# Minibinder mutants against a Eubacteriales thioesterase superfamily protein

The target is a thioesterase superfamily protein from Eubacteriales.

Target sequence: MIEPYERKTNYYETDQMAIIHHSNYVRYLEEARLYYMEQFGLPYRYVEEQGILIPVLGVSVEYKKSIVYGDTIVVQQWIDSFSPVKFSMCYEIRNKETGELHATATSKHCFVDKNLSPIRLRKGYPQIYEKFKSAAEQDREALDRRKKEQ

Starting binder sequence: GALLRSYVRVLKRYVRRLQANLHLLTPRRQAKFERLKAEFERLNGSGKLTNRQARELAIELMDLVIIVMDKNDGIEDPGFNDDKDDQ

Predicted structure:
Amino acid sequence: MIEPYERKTNYYETDQMAIIHHSNYVRYLEEARLYYMEQFGLPYRYVEEQGILIPVLGVSVEYKKSIVYGDTIVVQQWIDSFSPVKFSMCYEIRNKETGELHATATSKHCFVDKNLSPIRLRKGYPQIYEKFKSAAEQDREALDRRKKEQ
Amino acid sequence: GALLRSYVRVLKRYVRRLQANLHLLTPRRQAKFERLKAEFERLNGSGKLTNRQARELAIELMDLVIIVMDKNDGIEDPGFNDDKDDQ
């Protein structure tokens, strides 16, 4: 798996009780996903310049423990499913210092052009498709390795 | 305006594609399609469809279109079918 995405929390992300407001968790997932794509040679700007948009079709977040101001979080993430037309991601948000699990999440995505017409990535953008496929295969191998070590 | 007309055009394309490929959806997804189609037709036919509503409908229908496209391409990977076990 790719190195986790790391960021410090900011005071403006909190509500009146210095607890990170739940609405920011989805933004943390987006930050992490952009970082993830960069690690596979697919900076979001490059993908968008090729005429590919990657809309979010759905997000699910399960909140475990509150994140408080001053915490540094790490987001471990991986591709859960992948095809030439769609993919899904899983996420684990943890406290960097304690390892405590703050949240788990999933997201679903597809590939569209600027007219919102779905793209068959393998046919239209084979080099980009192969980078996504390689990332998905690498994540699957790492998950299988984790399972065997239990 | 022009943005809404673009969304309406996209939505009509999605509805046509899904109607032609309904057999590739589970019964639960077929029911979802029929609800979304009916809502689109009602709002569009009454002249009350907003840009926000059109965008939301497009996202929901796009999810179904992607499933149909995936099946038409013959891609059947259990790790990549997050909703296939729903009945």
């Amino acid at each position: 798996m790719i190195e986790p995405y790391e960021r410090k929390t900011n005071y403006y992300e909190t509500d009146q009780m210095a607890i990170i407001h739940h609405s920011n968790y989805v933004r943390y997932l987006e930050e992490a996903r952009l970082y993830y794509m960069e690690q596979f040679g697919l900076p979001y700007r490059y993908v968008e310049e090729q005429g590919i948009l990657i809309p979010v079709l759905g997000v699910s977040v399960e909140y475990k423990k509150s994140i408080v101001y001053g915490d540094t979080i790490v987001v471990q993430q991986w591709i859960d499913s992948f095809s030439p037309v769609k993919f899904s991601m899983c996420y684990e948000i943890r406290n960097k210092e304690t390892g405590e699990l703050h949240a788990t999440a999933t997201s679903k995505h597809c590939f569209v052009d600027k007219n919102l017409s779905p793209i068959r990535l393998r046919k239209g953008y084979p080099q980009i498709y192969e980078k996504f496929k390689s990332a998905a295969e690498q994540d699957r191998e790492a998950l299988d390795r984790r399972k065997k070590e239990q | 305006g022009a943005l809404l007309r673009s969304y309406v055009r996209v939505l009509k394309r999605y509805v046509r594609r899904l109607q032609a490929n309904l057999h590739l959806l589970t019964p639960r997804r077929q029911a979802k399609f029929e609800r979304l189609k009916a809502e689109f037709e009602r709002l569009n036919g009454s002249g009350k469809l907003t840009n926000r509503q059109a965008r939301e409908l497009a996202i929901e229908l796009m999810d179904l279109v992607i499933i149909v496209m995936d099946k038409n391409d013959g891609i059947e990977d259990p790790g990549f079918n997050d909703d296939k076990d729903d009945q």

All structures and effects reported here come from computational modelling of the interface, not from measurement.

## 1. p.Phe80Leu

The binder mutation p.Phe80Leu is predicted to be neutral. Loop residue Phe80 only grazes target Ser81 and Lys86, so there is probably little to lose when leucine makes no lasting contact. The pose shifts and binder Met69 gains a backbone hydrogen bond to target Arg120, but the starting design remains the parent.

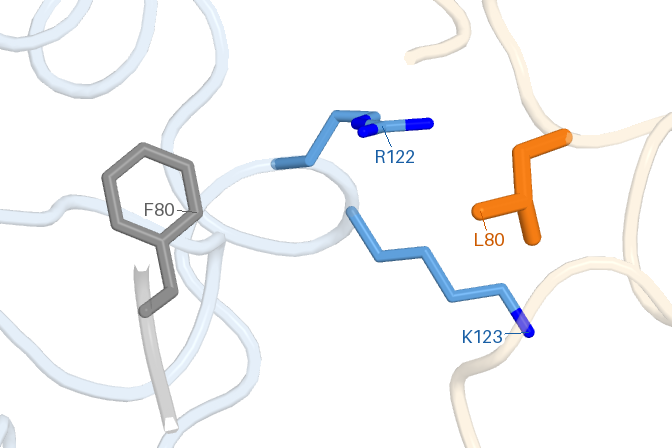
The p.Phe80Leu site near target Arg122 and Lys123, with the parent laid onto the new pose (old side chain gray, new one orange, target residues blue). These views use one predicted model apiece and draw its polar contacts as dashes; the text goes by what most predictions agree on, which may be fewer bonds.

## 2. p.Gly79Asn

With p.Gly79Asn, predicted affinity is essentially unchanged, and the parent is kept. The loop glycine brushes target Asp80 and Ser81, while asparagine brushes only Ser81. Its amide could form hydrogen bonds but finds no target partner in this model.

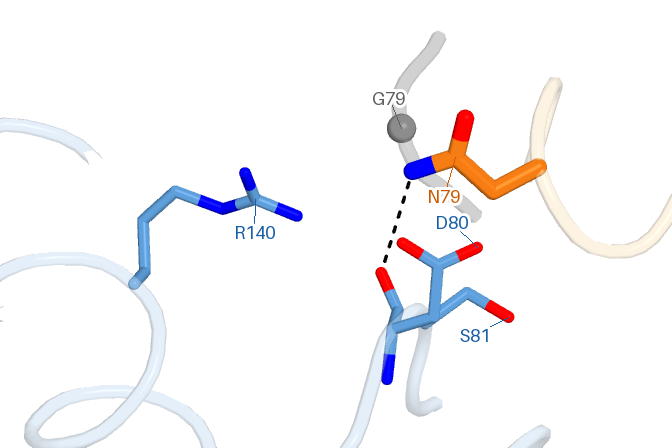
The p.Gly79Asn site with target Asp80, Ser81 and Arg140, the parent superimposed on the new pose.

## 3. p.Asn81Gln

Predicted affinity holds steady with p.Asn81Gln, which is not retained. Loop residue Asn81 has no stable contact, and the longer glutamine only just reaches target Lys108. Binder Tyr14 also gains packing against target Pro118, without evident benefit.

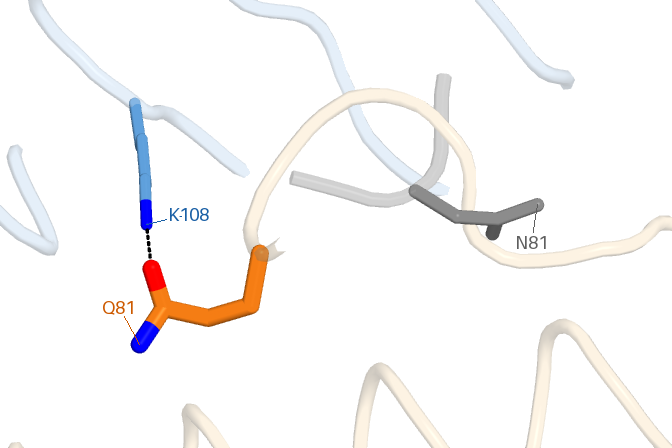
The p.Asn81Gln site with target Lys108.

## 4. p.Ile66Trp/p.Met69Ile/p.Asp70Trp

The mutant p.Ile66Trp/p.Met69Ile/p.Asp70Trp is predicted to be deleterious and is dropped. In helix 3 of the parent, Ile66 lies against target Val85, Lys86, Cys110 and Pro118, and Met69 against Val85, Pro118 and Arg120. Binder Asp70 hydrogen-bonds to target Ser83 and touches Val85. The mutant cannot be placed reliably. Two bulky tryptophans may overcrowd this surface, but no single mutation can be blamed.

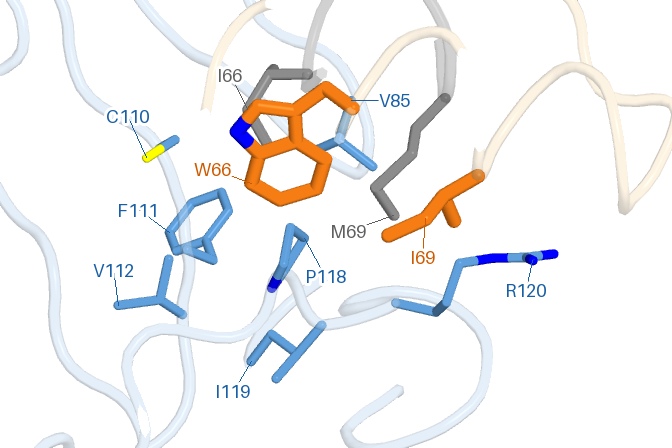
The mutations p.Ile66Trp/p.Met69Ile among target residues including Val85, Cys110, Pro118 and Arg120.

## 5. p.Arg13Pro

For p.Arg13Pro, predicted affinity increases, and the mutant becomes the parent. Arg13, in helix 1, hydrogen-bonds to target Ser117, whereas proline has no persistent contact. Binder Ile66 also loses its packing against target Pro118. These losses do not explain the gain, and proline usually destabilizes a helix.

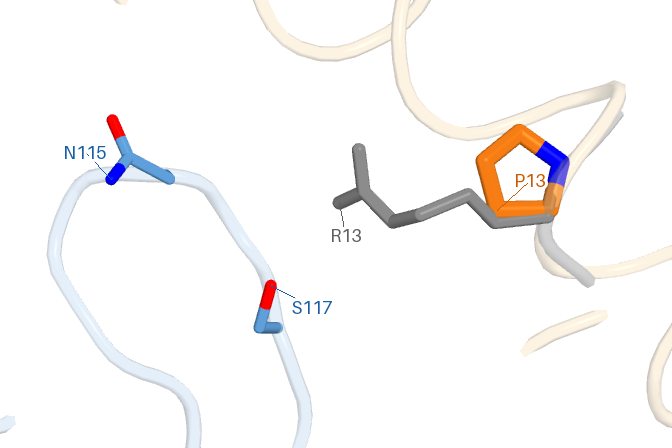
The p.Arg13Pro site with target Asn115 and Ser117.

## 6. p.Tyr14Val

Introducing p.Tyr14Val decreases predicted affinity, so the parent stands. From helix 1, Tyr14 hydrogen-bonds to the backbone of target Leu116 and rests against Pro118. Valine lacks both the hydroxyl and the reach of the ring, a plausible cause, although the mutant's pose is too uncertain to confirm it.

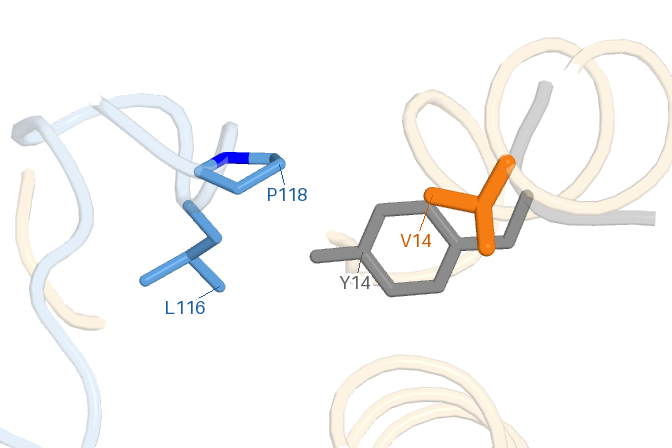
The p.Tyr14Val site with target Leu116 and Pro118.

## 7. p.Met62His/p.Asp63Ile/p.Asp70Asn

With p.Met62His/p.Asp63Ile/p.Asp70Asn in helix 3, predicted affinity decreases sharply, and the mutant is discarded. In the parent, Met62 sits against target Leu57, Cys110 and Val112, and Asp63 grazes Leu57 and Lys108. Binder Asp70 hydrogen-bonds to target Ser83 and forms a salt bridge with Lys86.

No dependable pose emerges for the mutant. A polar histidine may suit the hydrophobic patch poorly, and asparagine lacks the charge for a salt bridge, but the three effects cannot be separated.

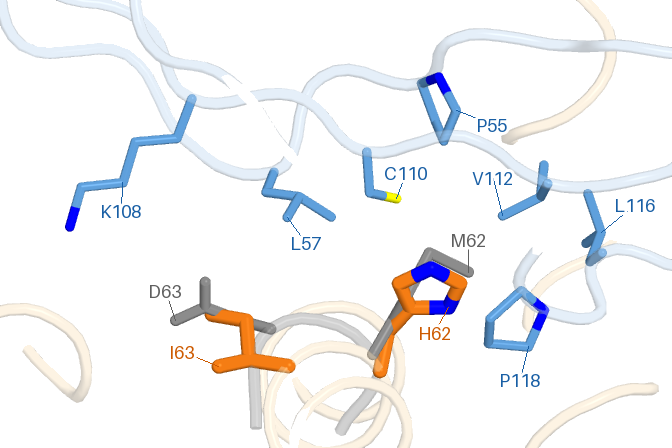
The mutations p.Met62His/p.Asp63Ile among target residues including Leu57, Lys108, Cys110 and Val112.

## 8. p.Ile59Val/p.Ile75Tyr/p.Asp77Met

The combination p.Ile59Val/p.Ile75Tyr/p.Asp77Met is predicted to be deleterious and is not carried forward. Binder Ile59, in helix 3, contacts target Leu57. In the binder's loop, Ile75 meets target Pro84, while Asp77 packs and pairs its charge with target Lys86. The mutant's placement is unresolved. Shorter reach at 59, added bulk at 75 or lost charge at 77 could each contribute.

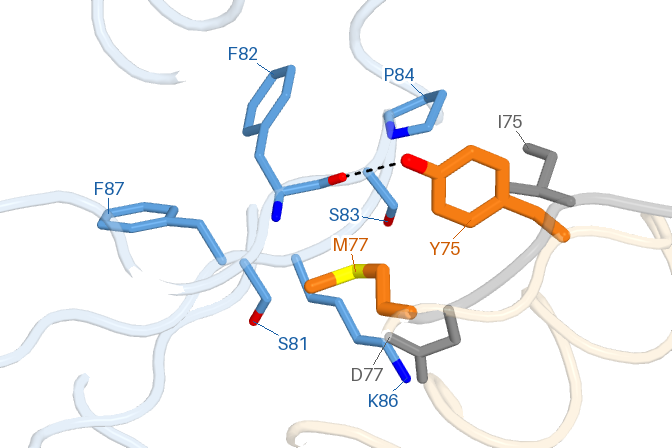
The mutations p.Ile75Tyr/p.Asp77Met near target residues including Ser81, Ser83, Pro84 and Lys86.

## 9. p.Val65Tyr

The prediction for p.Val65Tyr is neutral, and the parent is unchanged. Val65, in helix 3, hardly reaches target Pro118, whereas tyrosine packs against it. Aromatic rings often pair well with proline, but the added contact brings no computed advantage here.

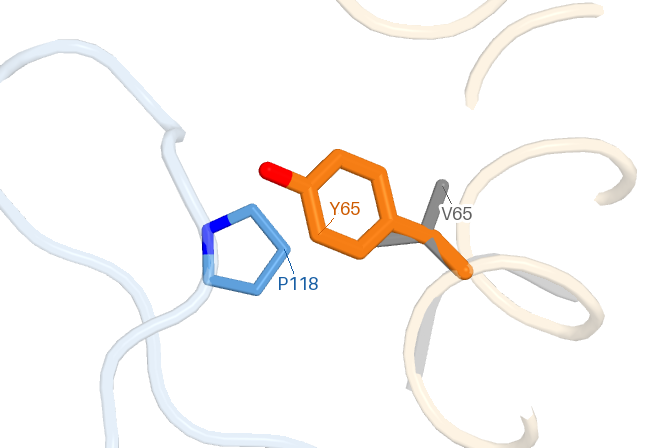
The p.Val65Tyr site with target Pro118.

## 10. p.Asp77Pro

In the p.Asp77Pro mutant, predicted affinity decreases, so aspartate stays. The parent's Asp77 lies against target Lys86 and forms a salt bridge with it, while the mutant has no trustworthy pose. Proline removes the charge and also restricts the loop backbone, and either change could be responsible.

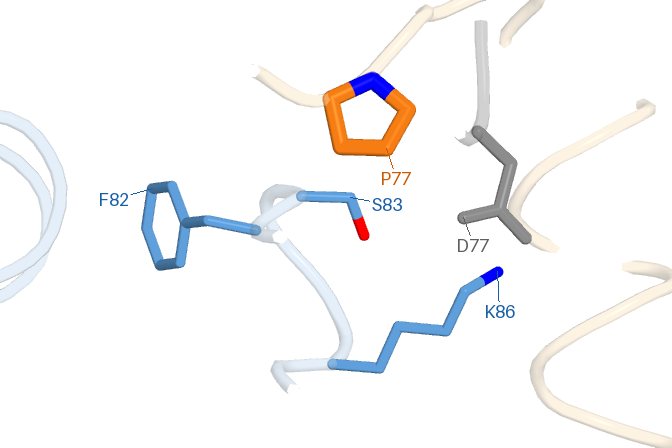
The p.Asp77Pro mutant laid onto the parent's pose, with target Phe82, Ser83 and Lys86.

## 11. p.Ile66Val

The mutation p.Ile66Val is predicted to be strongly beneficial and joins p.Arg13Pro in the parent. Valine keeps the contacts that isoleucine makes from helix 3 with target Lys86 and Cys110. Elsewhere, binder Met62 gains packing against target Pro55 and binder Asp77 a hydrogen bond to target Ser81, while binder Asp73 stops packing against target Arg120. The slightly smaller hydrophobic side chain may let the helix settle better on the target's strands.

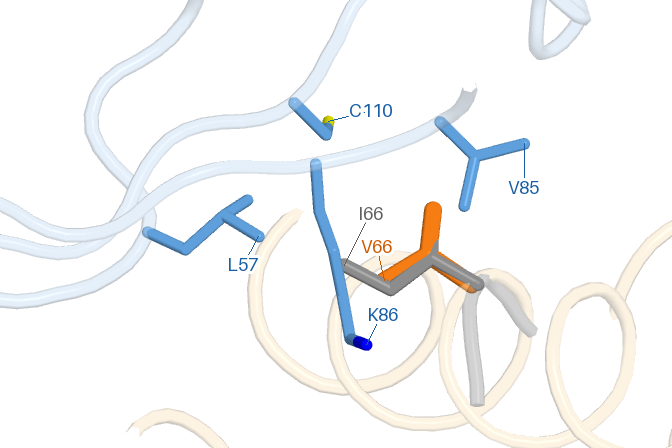
The p.Ile66Val site with target Leu57, Val85, Lys86 and Cys110.

## 12. p.Ile75Gly

With p.Ile75Gly, predicted affinity stays about level, and isoleucine is kept. Glycine gives up the loop's contact with target Pro84, and binder Asp77 loses its bonds to target Ser81 and Lys86. Other changes may compensate: binder Leu3 meets target Leu53, binder Met69 and Asp70 meet target Val85, and binder Arg17 no longer lies near the like-charged target Arg120.

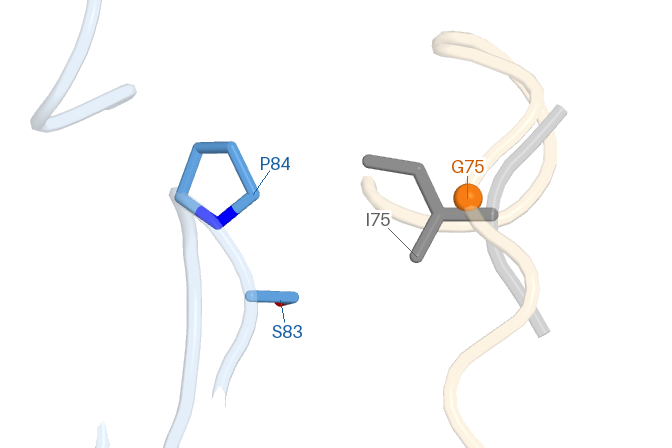
The p.Ile75Gly site with target Ser83 and Pro84.

## 13. p.Tyr14Val

Repeated in the parent carrying Val66, p.Tyr14Val is again predicted to be deleterious and is rejected. Valine keeps neither the hydrogen bond to the backbone of target Leu116 nor the packing against Pro118. Binder Met62 trades target Pro55 and Val112 for Pro118, binder Val66 and Met69 gain target Val85, and binder Arg17 parts from target Arg120. The decrease in both backgrounds suggests that tyrosine helps position the binder.

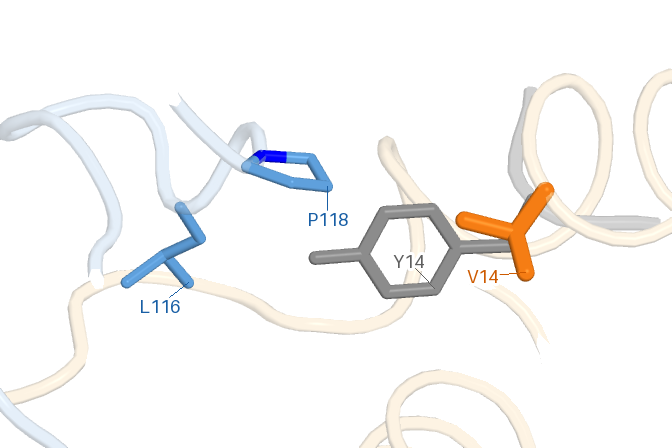
The p.Tyr14Val site beside target Leu116 and Pro118.

## 14. p.Gly79Asn

In the current parent, p.Gly79Asn is once more predicted to be neutral and is not adopted. Glycine skims target Asp80, Ser81 and Ser88. Asparagine now packs against Asp80 and hydrogen-bonds to both its backbone and its side chain. Such bonds may only repay the cost of displacing water and ordering a loop.

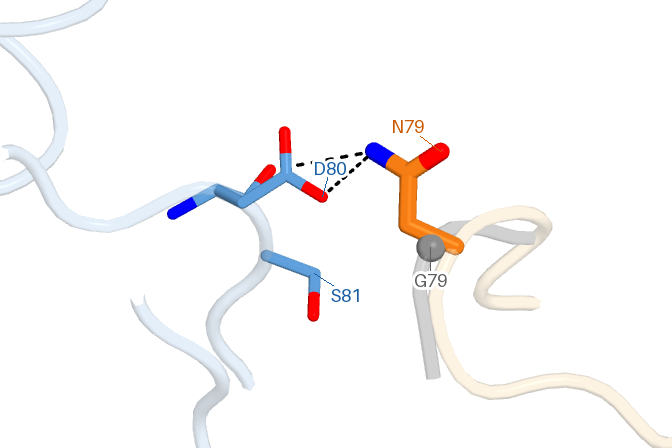
The p.Gly79Asn site with target Asp80 and Ser81.

## 15. p.Asp63Thr

The mutation p.Asp63Thr increases predicted affinity and is carried forward. Asp63, in helix 3, forms a salt bridge with target Lys108, whereas threonine only brushes Leu57. In the binder's loop, Pro78 gains a backbone hydrogen bond to target Lys86 and Phe80 packs against target Leu57, while Asp77 loses its bonds to target Ser81 and Lys86. A small uncharged residue may suit the edge of the hydrophobic patch, though the benefit could also come from the loop's new contacts.

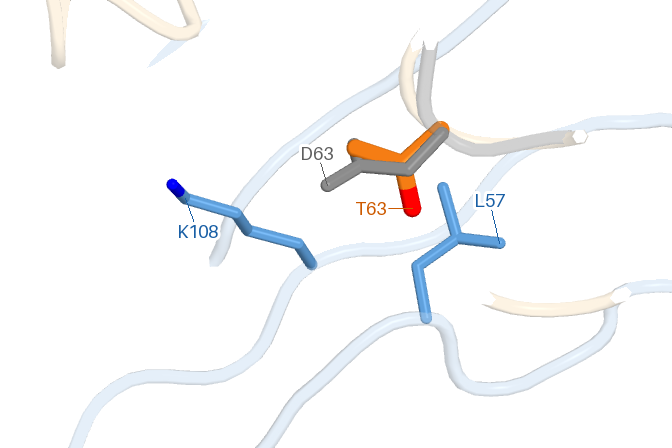
The p.Asp63Thr site with target Leu57 and Lys108.

## 16. p.Ser6Phe/p.Ala58Ile/p.Asn72Gln

Together, p.Ser6Phe/p.Ala58Ile/p.Asn72Gln are predicted to be beneficial, and all are retained. In helix 1, Ser6 touches target Leu116, while phenylalanine covers Asn115 as well. In helix 3, Ala58 and Asn72 have no stable contacts, but Ile58 reaches target Leu116 and Gln72 hydrogen-bonds to target Arg120.

Binder Met69 regains target Val85, and binder Asp77 regains contact with target Ser81 and Lys86. Binder Leu3 and Tyr7 leave target Leu116, and binder Pro78 loses its hydrogen bond. Larger hydrophobic side chains may bury Leu116 better, but no mutation here is tested alone.

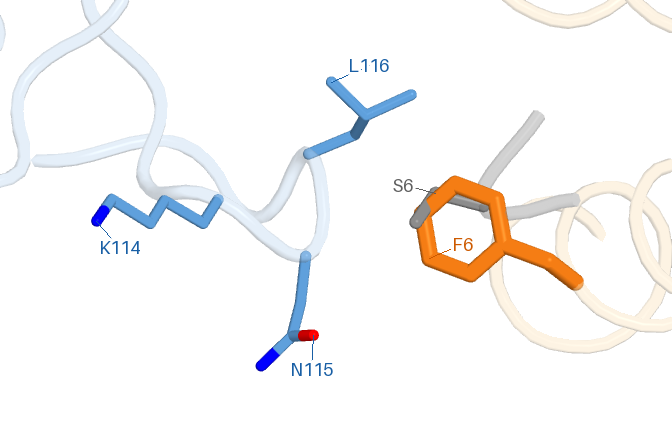
The p.Ser6Phe site with target Lys114, Asn115 and Leu116.

## Final design and target preferences

The best design is p.Ser6Phe/p.Arg13Pro/p.Ala58Ile/p.Asp63Thr/p.Ile66Val/p.Asn72Gln. Its predicted affinity is far higher than that of the start, and its interface is modelled with confidence.

Final binder sequence: GALLRFYVRVLKPYVRRLQANLHLLTPRRQAKFERLKAEFERLNGSGKLTNRQARELIIELMTLVVIVMDKQDGIEDPGFNDDKDDQ

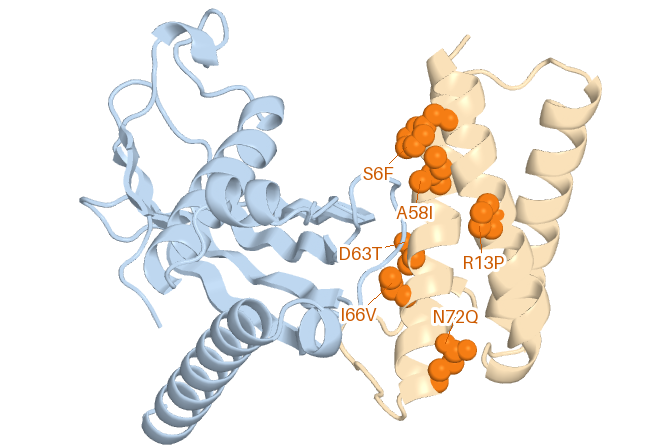
The whole final complex, with the target pale blue, the binder pale orange and side chains that differ from the start as orange spheres.

The predictions favor a hydrophobic face on binder helix 3. Ile59 and Met62 cover target Leu57, with Met62 extending to Pro55, Cys110 and Val112. Binder Val66 meets target Lys86, Cys110 and Pro118, and binder Met69 spans target Val85, Pro118 and Arg120. Single mutations support valine over isoleucine at 66 and threonine over aspartate at 63.

Around target Leu116, the favored design places binder Phe6, Val10 and Ile58 for hydrophobic packing and Tyr14 for a hydrogen bond to the backbone. Proline is favored over arginine at binder position 13, for reasons the contacts do not reveal.

The polar contacts favor acidic and amide side chains. Binder Asp70 and Asp77 pair with target Lys86 and hydrogen-bond to Ser83 and Ser81, respectively, while binder Gln72 and Asp73 engage target Arg120.

In the binder, the predictions disfavor valine at 14 and proline at 77. They also caution against tryptophans at 66 and 70, histidine at 62 and loss of charge at 70, although that evidence comes only from combined mutations. The single changes tried at 65, 75 and 79 to 81 leave predicted affinity about the same, even where they add contacts.